The starting design is a nanobody with no dependable predicted position on its target, a thiamine-binding protein from Tomitella. All structures and binding effects here are computed rather than measured.

Target sequence: MLFAFSVAPTVSAAEDGSVSEAVAAAIQVVRASGIPHRTDSMFTTLEGEWDECMAVVKRACEVVGEHSPRVSLVLKADLRPGRTGELDGKVERVERLLG

Starting nanobody: QVQLVESGGGLVQAGGSLRLSCAASGFTFDDYAMAWFRRAPGKEREFVAAITPFEDIAFYTDSVKGRFTISRDHAKNTVSLQMNSLRPEDTAVYYCAARELGITGFTEERYAYWGQGTRVTVSA

Numbering runs sequentially along each chain, not by an antibody scheme. Target residues are marked as such, and all others are the nanobody's. Each trial modifies the baseline, the best design so far.

## Trial 1

Problem: Thr52Arg alters the CDR2 loop and Gly102Ser alters CDR3. Neither original residue has assignable contacts. What happens?

Solution: The pair is predicted to weaken binding. With the placement still uncertain, contacts cannot explain why.

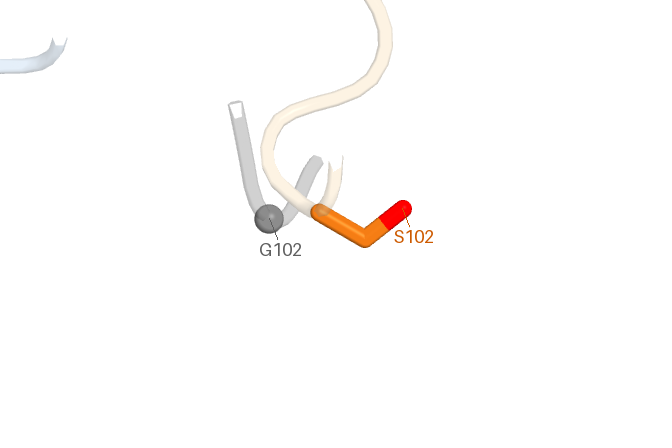
Gly102Ser has no target residue near enough to draw; close-ups show old side chains gray, new ones orange and target residues blue. The close-ups each come from a single predicted structure, whose polar contacts are dashed; the text goes by what most predictions agree on, which may be fewer bonds.

## Trial 2

Problem: Pro53Ala, Phe59Met and Gly102Glu remove two rings from the unplaced starting design and add an acid. How does it fare?

Solution: It comes out behind in the prediction, again without a reliable interface to interpret.

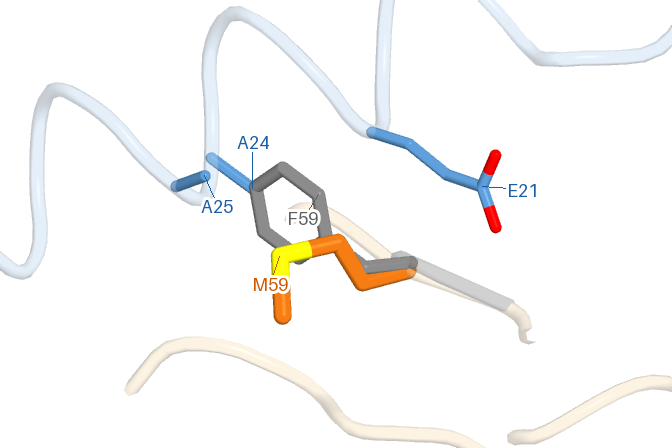
Phe59Met is overlaid near target Glu21, Ala24 and Ala25.

## Trial 3

Problem: Ile103Trp and Arg110Ser replace CDR3 residues with no established partners. What do more bulk and less charge do?

Solution: They are predicted to destabilize the complex, for no evident structural reason. The starting design remains the baseline.

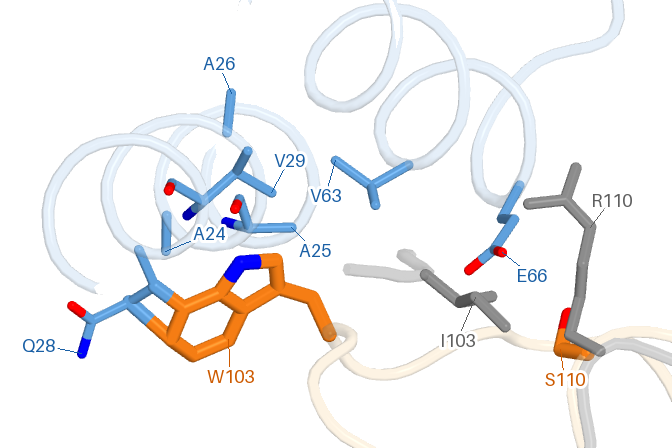
Ile103Trp and Arg110Ser are overlaid among target residues including Ala25, Gln28, Val29 and Glu66.

## Trial 4

Problem: Thr52Arg now accompanies Phe54Val, both at CDR2 positions without defined contacts. What follows?

Solution: The changes are predicted to strengthen binding greatly, and both enter the baseline. A defined interface appears: Arg52 hydrogen-bonds to the backbone of target Ser33 and lies against target Glu52, forming a salt bridge, while Val54 rests on target Ala32. Since arginine did not suffice alongside Gly102Ser, the smaller residue at 54 may let it reach these partners, though neither change is tested alone.

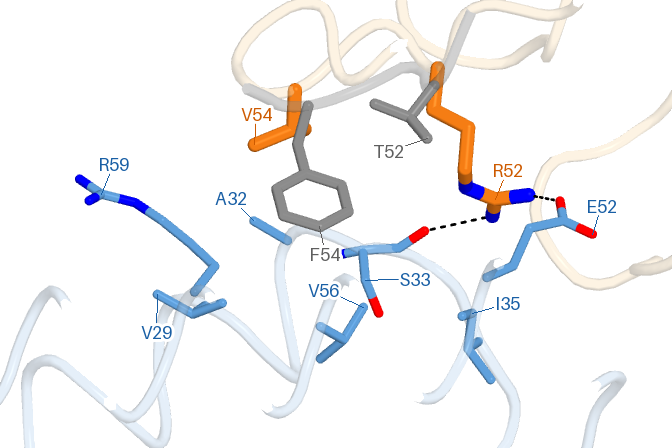
Thr52Arg and Phe54Val appear with target Ala32, Ser33, Ile35 and Glu52.

## Trial 5

Problem: Val54 sits against target Ala32, and Gly102 grazes target Gly34 and Pro36. What do Val54Phe and Gly102Asp do?

Solution: The variant falls far behind in the prediction and loses its defined placement. Phenylalanine may crowd the target helix, or aspartate may not fit where glycine approaches the target loop.

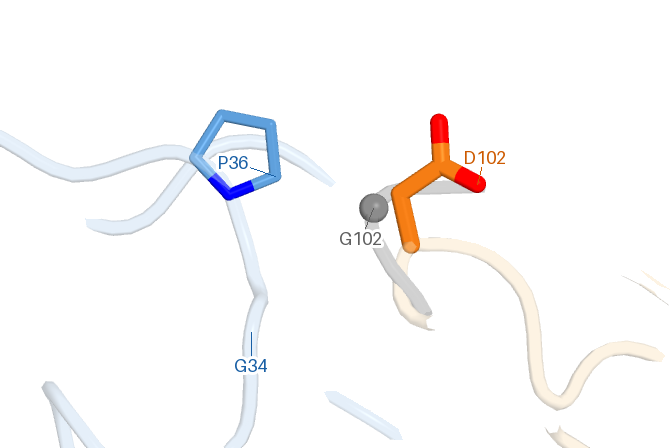
Gly102Asp is overlaid on the baseline beside target Gly34 and Pro36.

## Trial 6

Problem: Val54 contacts target Ala32, Glu55 forms a salt bridge with target Arg59, and Ile57 brushes target Ala55. How do Val54Ile, Glu55Asp and Ile57Thr fare?

Solution: Predicted binding weakens sharply, and no clear arrangement survives. Aspartate keeps the charge but is one carbon shorter, so it may miss target Arg59; the other changes could also contribute.

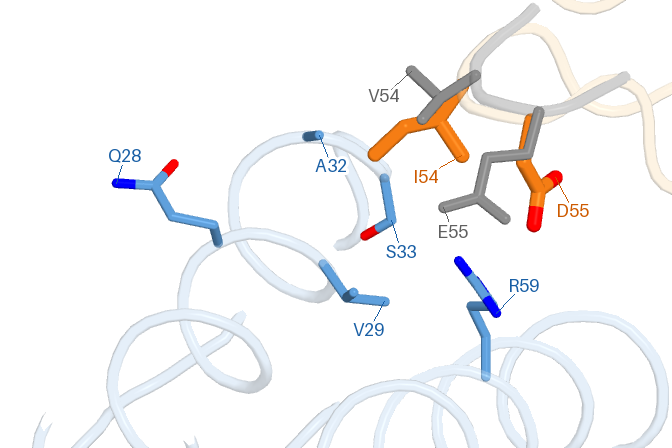
Val54Ile and Glu55Asp are superimposed near target Ala32, Ser33 and Arg59.

## Trial 7

Problem: Val54Phe and Ile57Val alter residues beside target Ala32 and Ala55, while Phe106Arg replaces a ring lying against target Asp51 and Glu52. What is the effect?

Solution: Together they are predicted to destabilize the complex severely. Placement becomes unreliable despite a positive charge offered to two acids. Losing the ring at 106 or restoring bulk at 54 could be responsible.

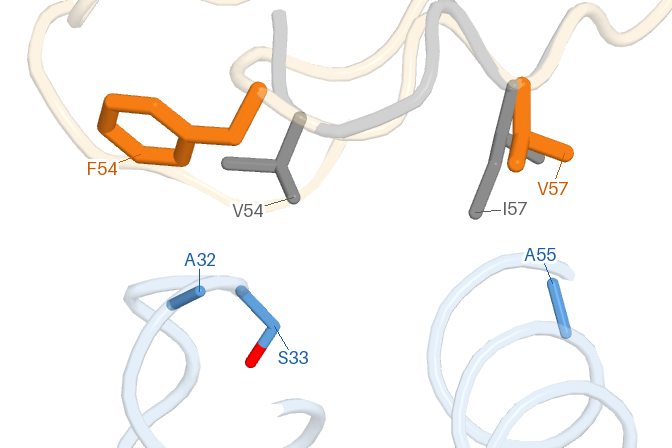
Val54Phe and Ile57Val are overlaid beside target Ala32, Ser33 and Ala55.

## Trial 8

Problem: Phe59 covers target Asp51, Glu52 and Ala55, Leu101 meets target Gly34, and Ile103 skims target Glu52. What comes of Phe59His, Leu101Trp and Ile103Tyr?

Solution: This design comes out far behind in the prediction, with no trustworthy orientation. Polar histidine may pack less well than phenylalanine, and the larger CDR3 residues may crowd the interface.

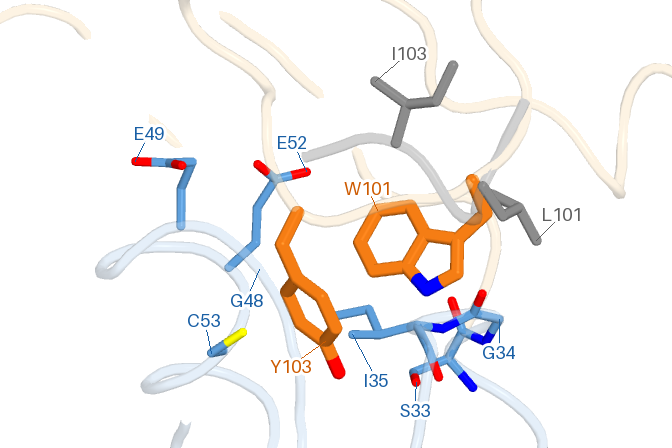
Leu101Trp and Ile103Tyr are superimposed near target Gly34, Ile35, Glu49 and Glu52.

## Trial 9

Problem: Phe59His and Leu101Val alter the same packing residues, joined by Thr104Ala. Thr104 nestles among target Ile35, Gly48, Glu49 and Glu52, hydrogen-bonding to the backbone of target Glu49. What results?

Solution: Much weaker binding is predicted, without a settled interface. Alanine lacks threonine's hydroxyl and branch, so it plausibly sacrifices both bonding and packing, although histidine remains a suspect too.

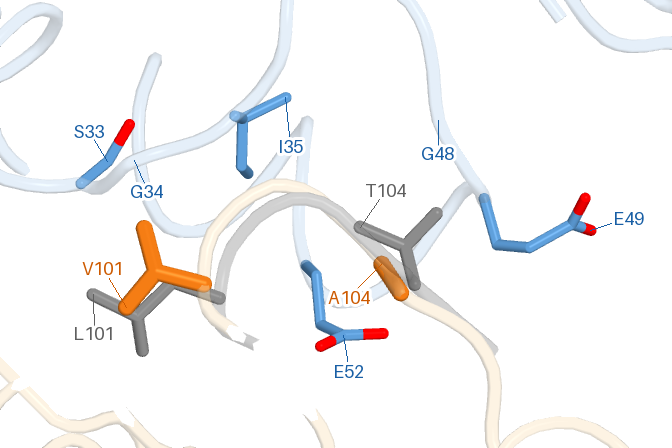
Thr104Ala and Leu101Val are overlaid with target Gly34, Ile35, Gly48 and Glu49.

## Trial 10

Problem: Arg52 engages target Ser33 and Glu52, and Gly102 lies just within reach of target Gly34 and Pro36. How do Arg52Tyr and Gly102Arg compare?

Solution: The prediction puts them far behind. Tyr52 touches both former partners and hydrogen-bonds to target Glu52, while Arg102 leans on target Pro36. These contacts apparently cannot replace Arg52's salt bridge and backbone bond. Glu55 also loses its packing against target Arg59, as does Phe106 against target Asp51.

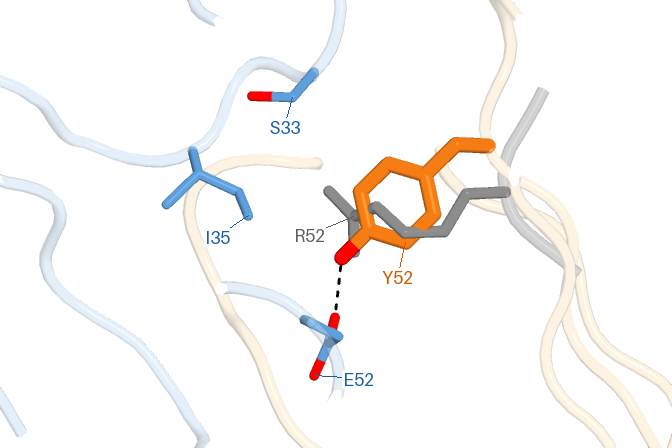
Arg52Tyr appears with target Ser33, Ile35 and Glu52.

## Trial 11

Problem: Ile57 only brushes target Ala55, while Ala58 and Tyr111 make no consistent target contact. What do Ile57Leu, Ala58Thr and Tyr111Phe do?

Solution: They are predicted to stabilize the complex, and all three join the baseline. Leu57 now packs against target Ala55, whereas Thr58 and Phe111 still lack steady partners. Leucine's different branching may suit the helix surface, but indirect effects of the other changes remain possible. The gain comes despite reduced contact of Val54, Leu101 and Phe106 with target Ala32, Gly34 and Asp51, respectively.

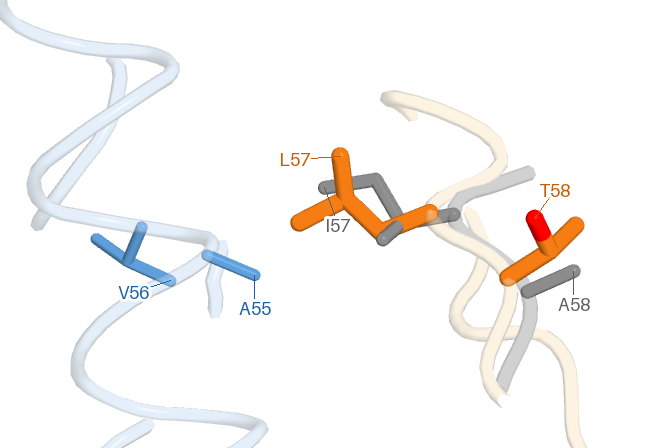
Ile57Leu and Ala58Thr appear with target Ala55 and Val56.

## Trial 12

Problem: Phe59 spans target Asp51, Glu52 and Ala55, and Leu101 now only skims target Ser33, Gly34 and Ile35. What follows Phe59Ile and Leu101Gln?

Solution: The pair is predicted to weaken binding greatly, leaving the placement uncertain. Isoleucine is hydrophobic too, so phenylalanine's flat face may be what matters, though glutamine's share is unknown.

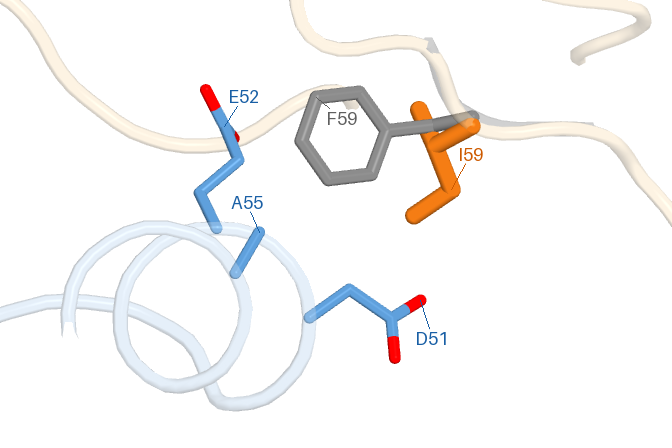
Phe59Ile is overlaid beside target Asp51, Glu52 and Ala55.

## Trial 13

Problem: Leu57Val shortens the side chain on target Ala55, and Gly102Asp adds one beside target Gly34 and Pro36. How does the complex respond?

Solution: It is strongly destabilized in the prediction and has no reliable geometry. Valine may fall short of the helix, while aspartate may bring unwelcome bulk and charge near an acidic site.

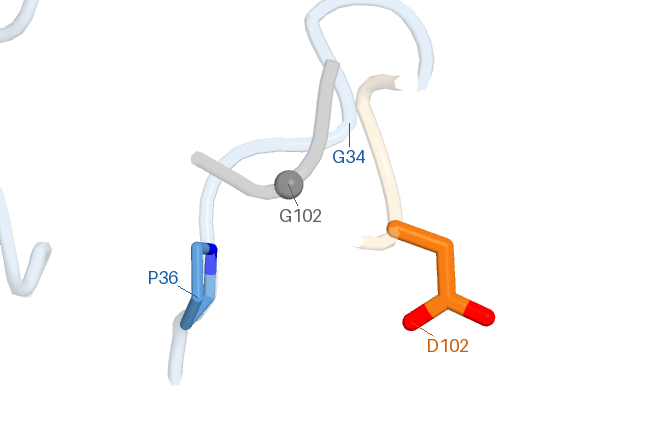
Gly102Asp is superimposed near target Gly34 and Pro36.

## Trial 14

Problem: Arg52 contacts target Ser33, Ile35 and Glu52, Gly102 borders target Gly34 and Pro36, and Arg110 pairs with target Glu49. What about Arg52Tyr, Gly102Ser and Arg110Ser?

Solution: The variant comes out far behind in the prediction and cannot be placed with confidence. Removing two arginines that form salt bridges to target glutamates is a likely cause.

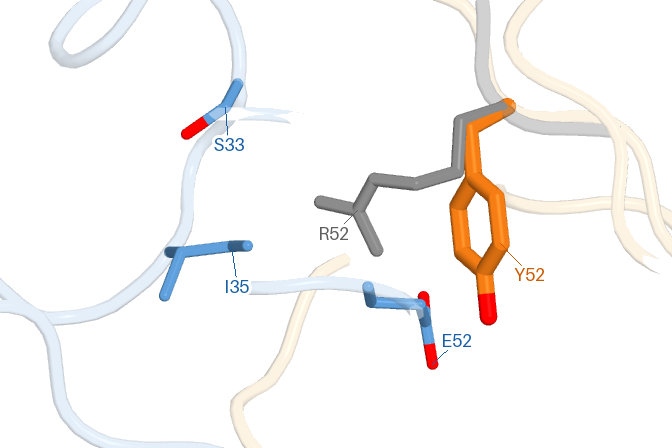
Arg52Tyr is overlaid with target Ser33, Ile35 and Glu52.

## Trial 15

Problem: Leu57 and Phe59 share target Ala55, with Phe59 also covering target Asp51 and Glu52. What do Leu57Phe and Phe59Lys bring?

Solution: A large weakening of binding is predicted. The nanobody shifts, and neither new residue holds a target contact. Glu55 loses its salt bridge to target Arg59, and Arg52 its packing against target Ile35. This helix seems to need well-fitted nonpolar surface here more than another positive charge.

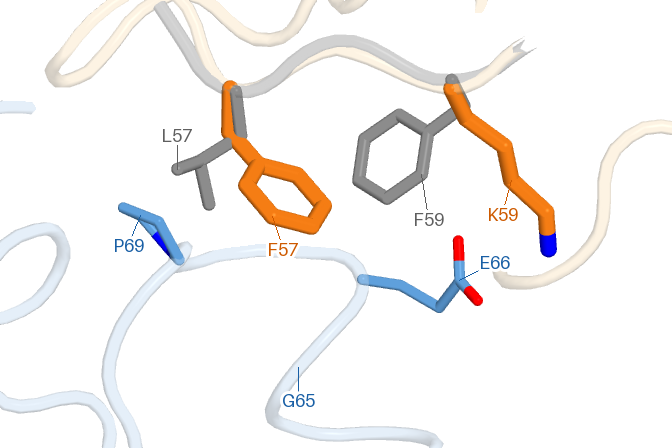
Leu57Phe and Phe59Lys are overlaid near target Gly65, Glu66 and Pro69.

## Trial 16

Problem: Arg52 reaches target Ser33, Ile35 and Glu52, while Val54 lightly touches target Ala32. How do Arg52Ser and Val54Ile fare?

Solution: They are predicted to destabilize the complex greatly. In a shifted arrangement, Ile54 packs against target Ala32, but Ser52 merely grazes target Ser33. Glu55 and Arg110 stop packing against target Arg59 and Glu49, respectively. Isoleucine's contact probably cannot repay the loss of arginine's reach and charge.

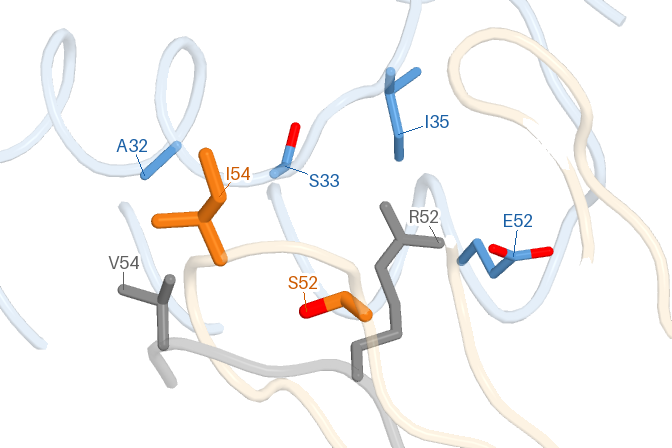
Arg52Ser and Val54Ile appear with target Ala32, Ser33, Ile35 and Glu52.

## Trial 17

Problem: Arg52, Phe59 and Ile103 meet target Glu52 through a salt bridge, packing and a glancing contact, respectively. What happens with Arg52Leu, Phe59Lys and Ile103Phe?

Solution: The prediction leaves this variant far behind, without a dependable interface. Leucine cannot make arginine's polar bonds and lysine lacks phenylalanine's ring, so either loss could explain it.

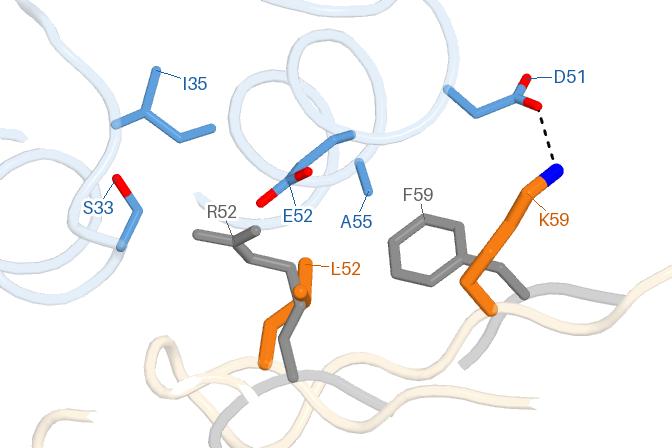
Arg52Leu and Phe59Lys appear with target Ser33, Ile35, Asp51, Glu52 and Ala55.

## What this target wants

The best design comes from trial 11 and carries Thr52Arg, Phe54Val, Ile57Leu, Ala58Thr and Tyr111Phe. It comes out far ahead of the start in the prediction, with moderate confidence in its interface.

Final nanobody: QVQLVESGGGLVQAGGSLRLSCAASGFTFDDYAMAWFRRAPGKEREFVAAIRPVEDLTFYTDSVKGRFTISRDHAKNTVSLQMNSLRPEDTAVYYCAARELGITGFTEERFAYWGQGTRVTVSA

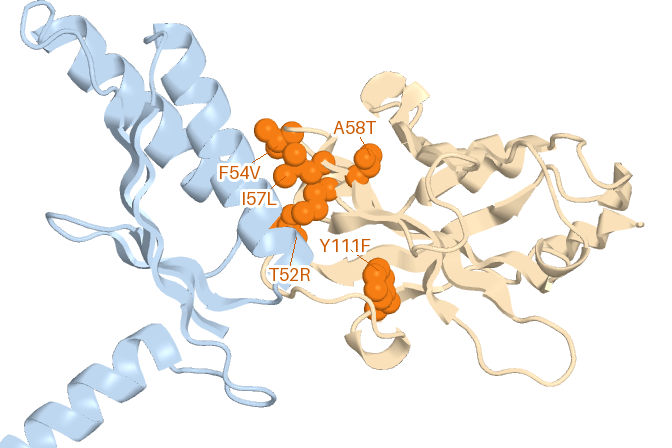
The final complex shows the target in pale blue and the nanobody in pale orange, with changed side chains as orange spheres.

The predictions favor a binder that surrounds target Glu52. Arg52 and Arg99 form salt bridges to it, the Gly105 backbone hydrogen-bonds to it, and the rings of Phe59 and Phe106 lie against it. Long charged side chains add flanking pairs, Glu55 with target Arg59 and Arg110 with target Glu49. Thr104 supplies compact packing and a hydrogen bond to the target loop, while Leu57 offers nonpolar surface to target Ala55.

The predictions also favor keeping valine at 54 and glycine at 102. They argue against replacing Arg52 or Phe59, shortening residues 55, 57 or 104, and adding bulk at 101 to 103, although each of these cautions rests on changes made in combination.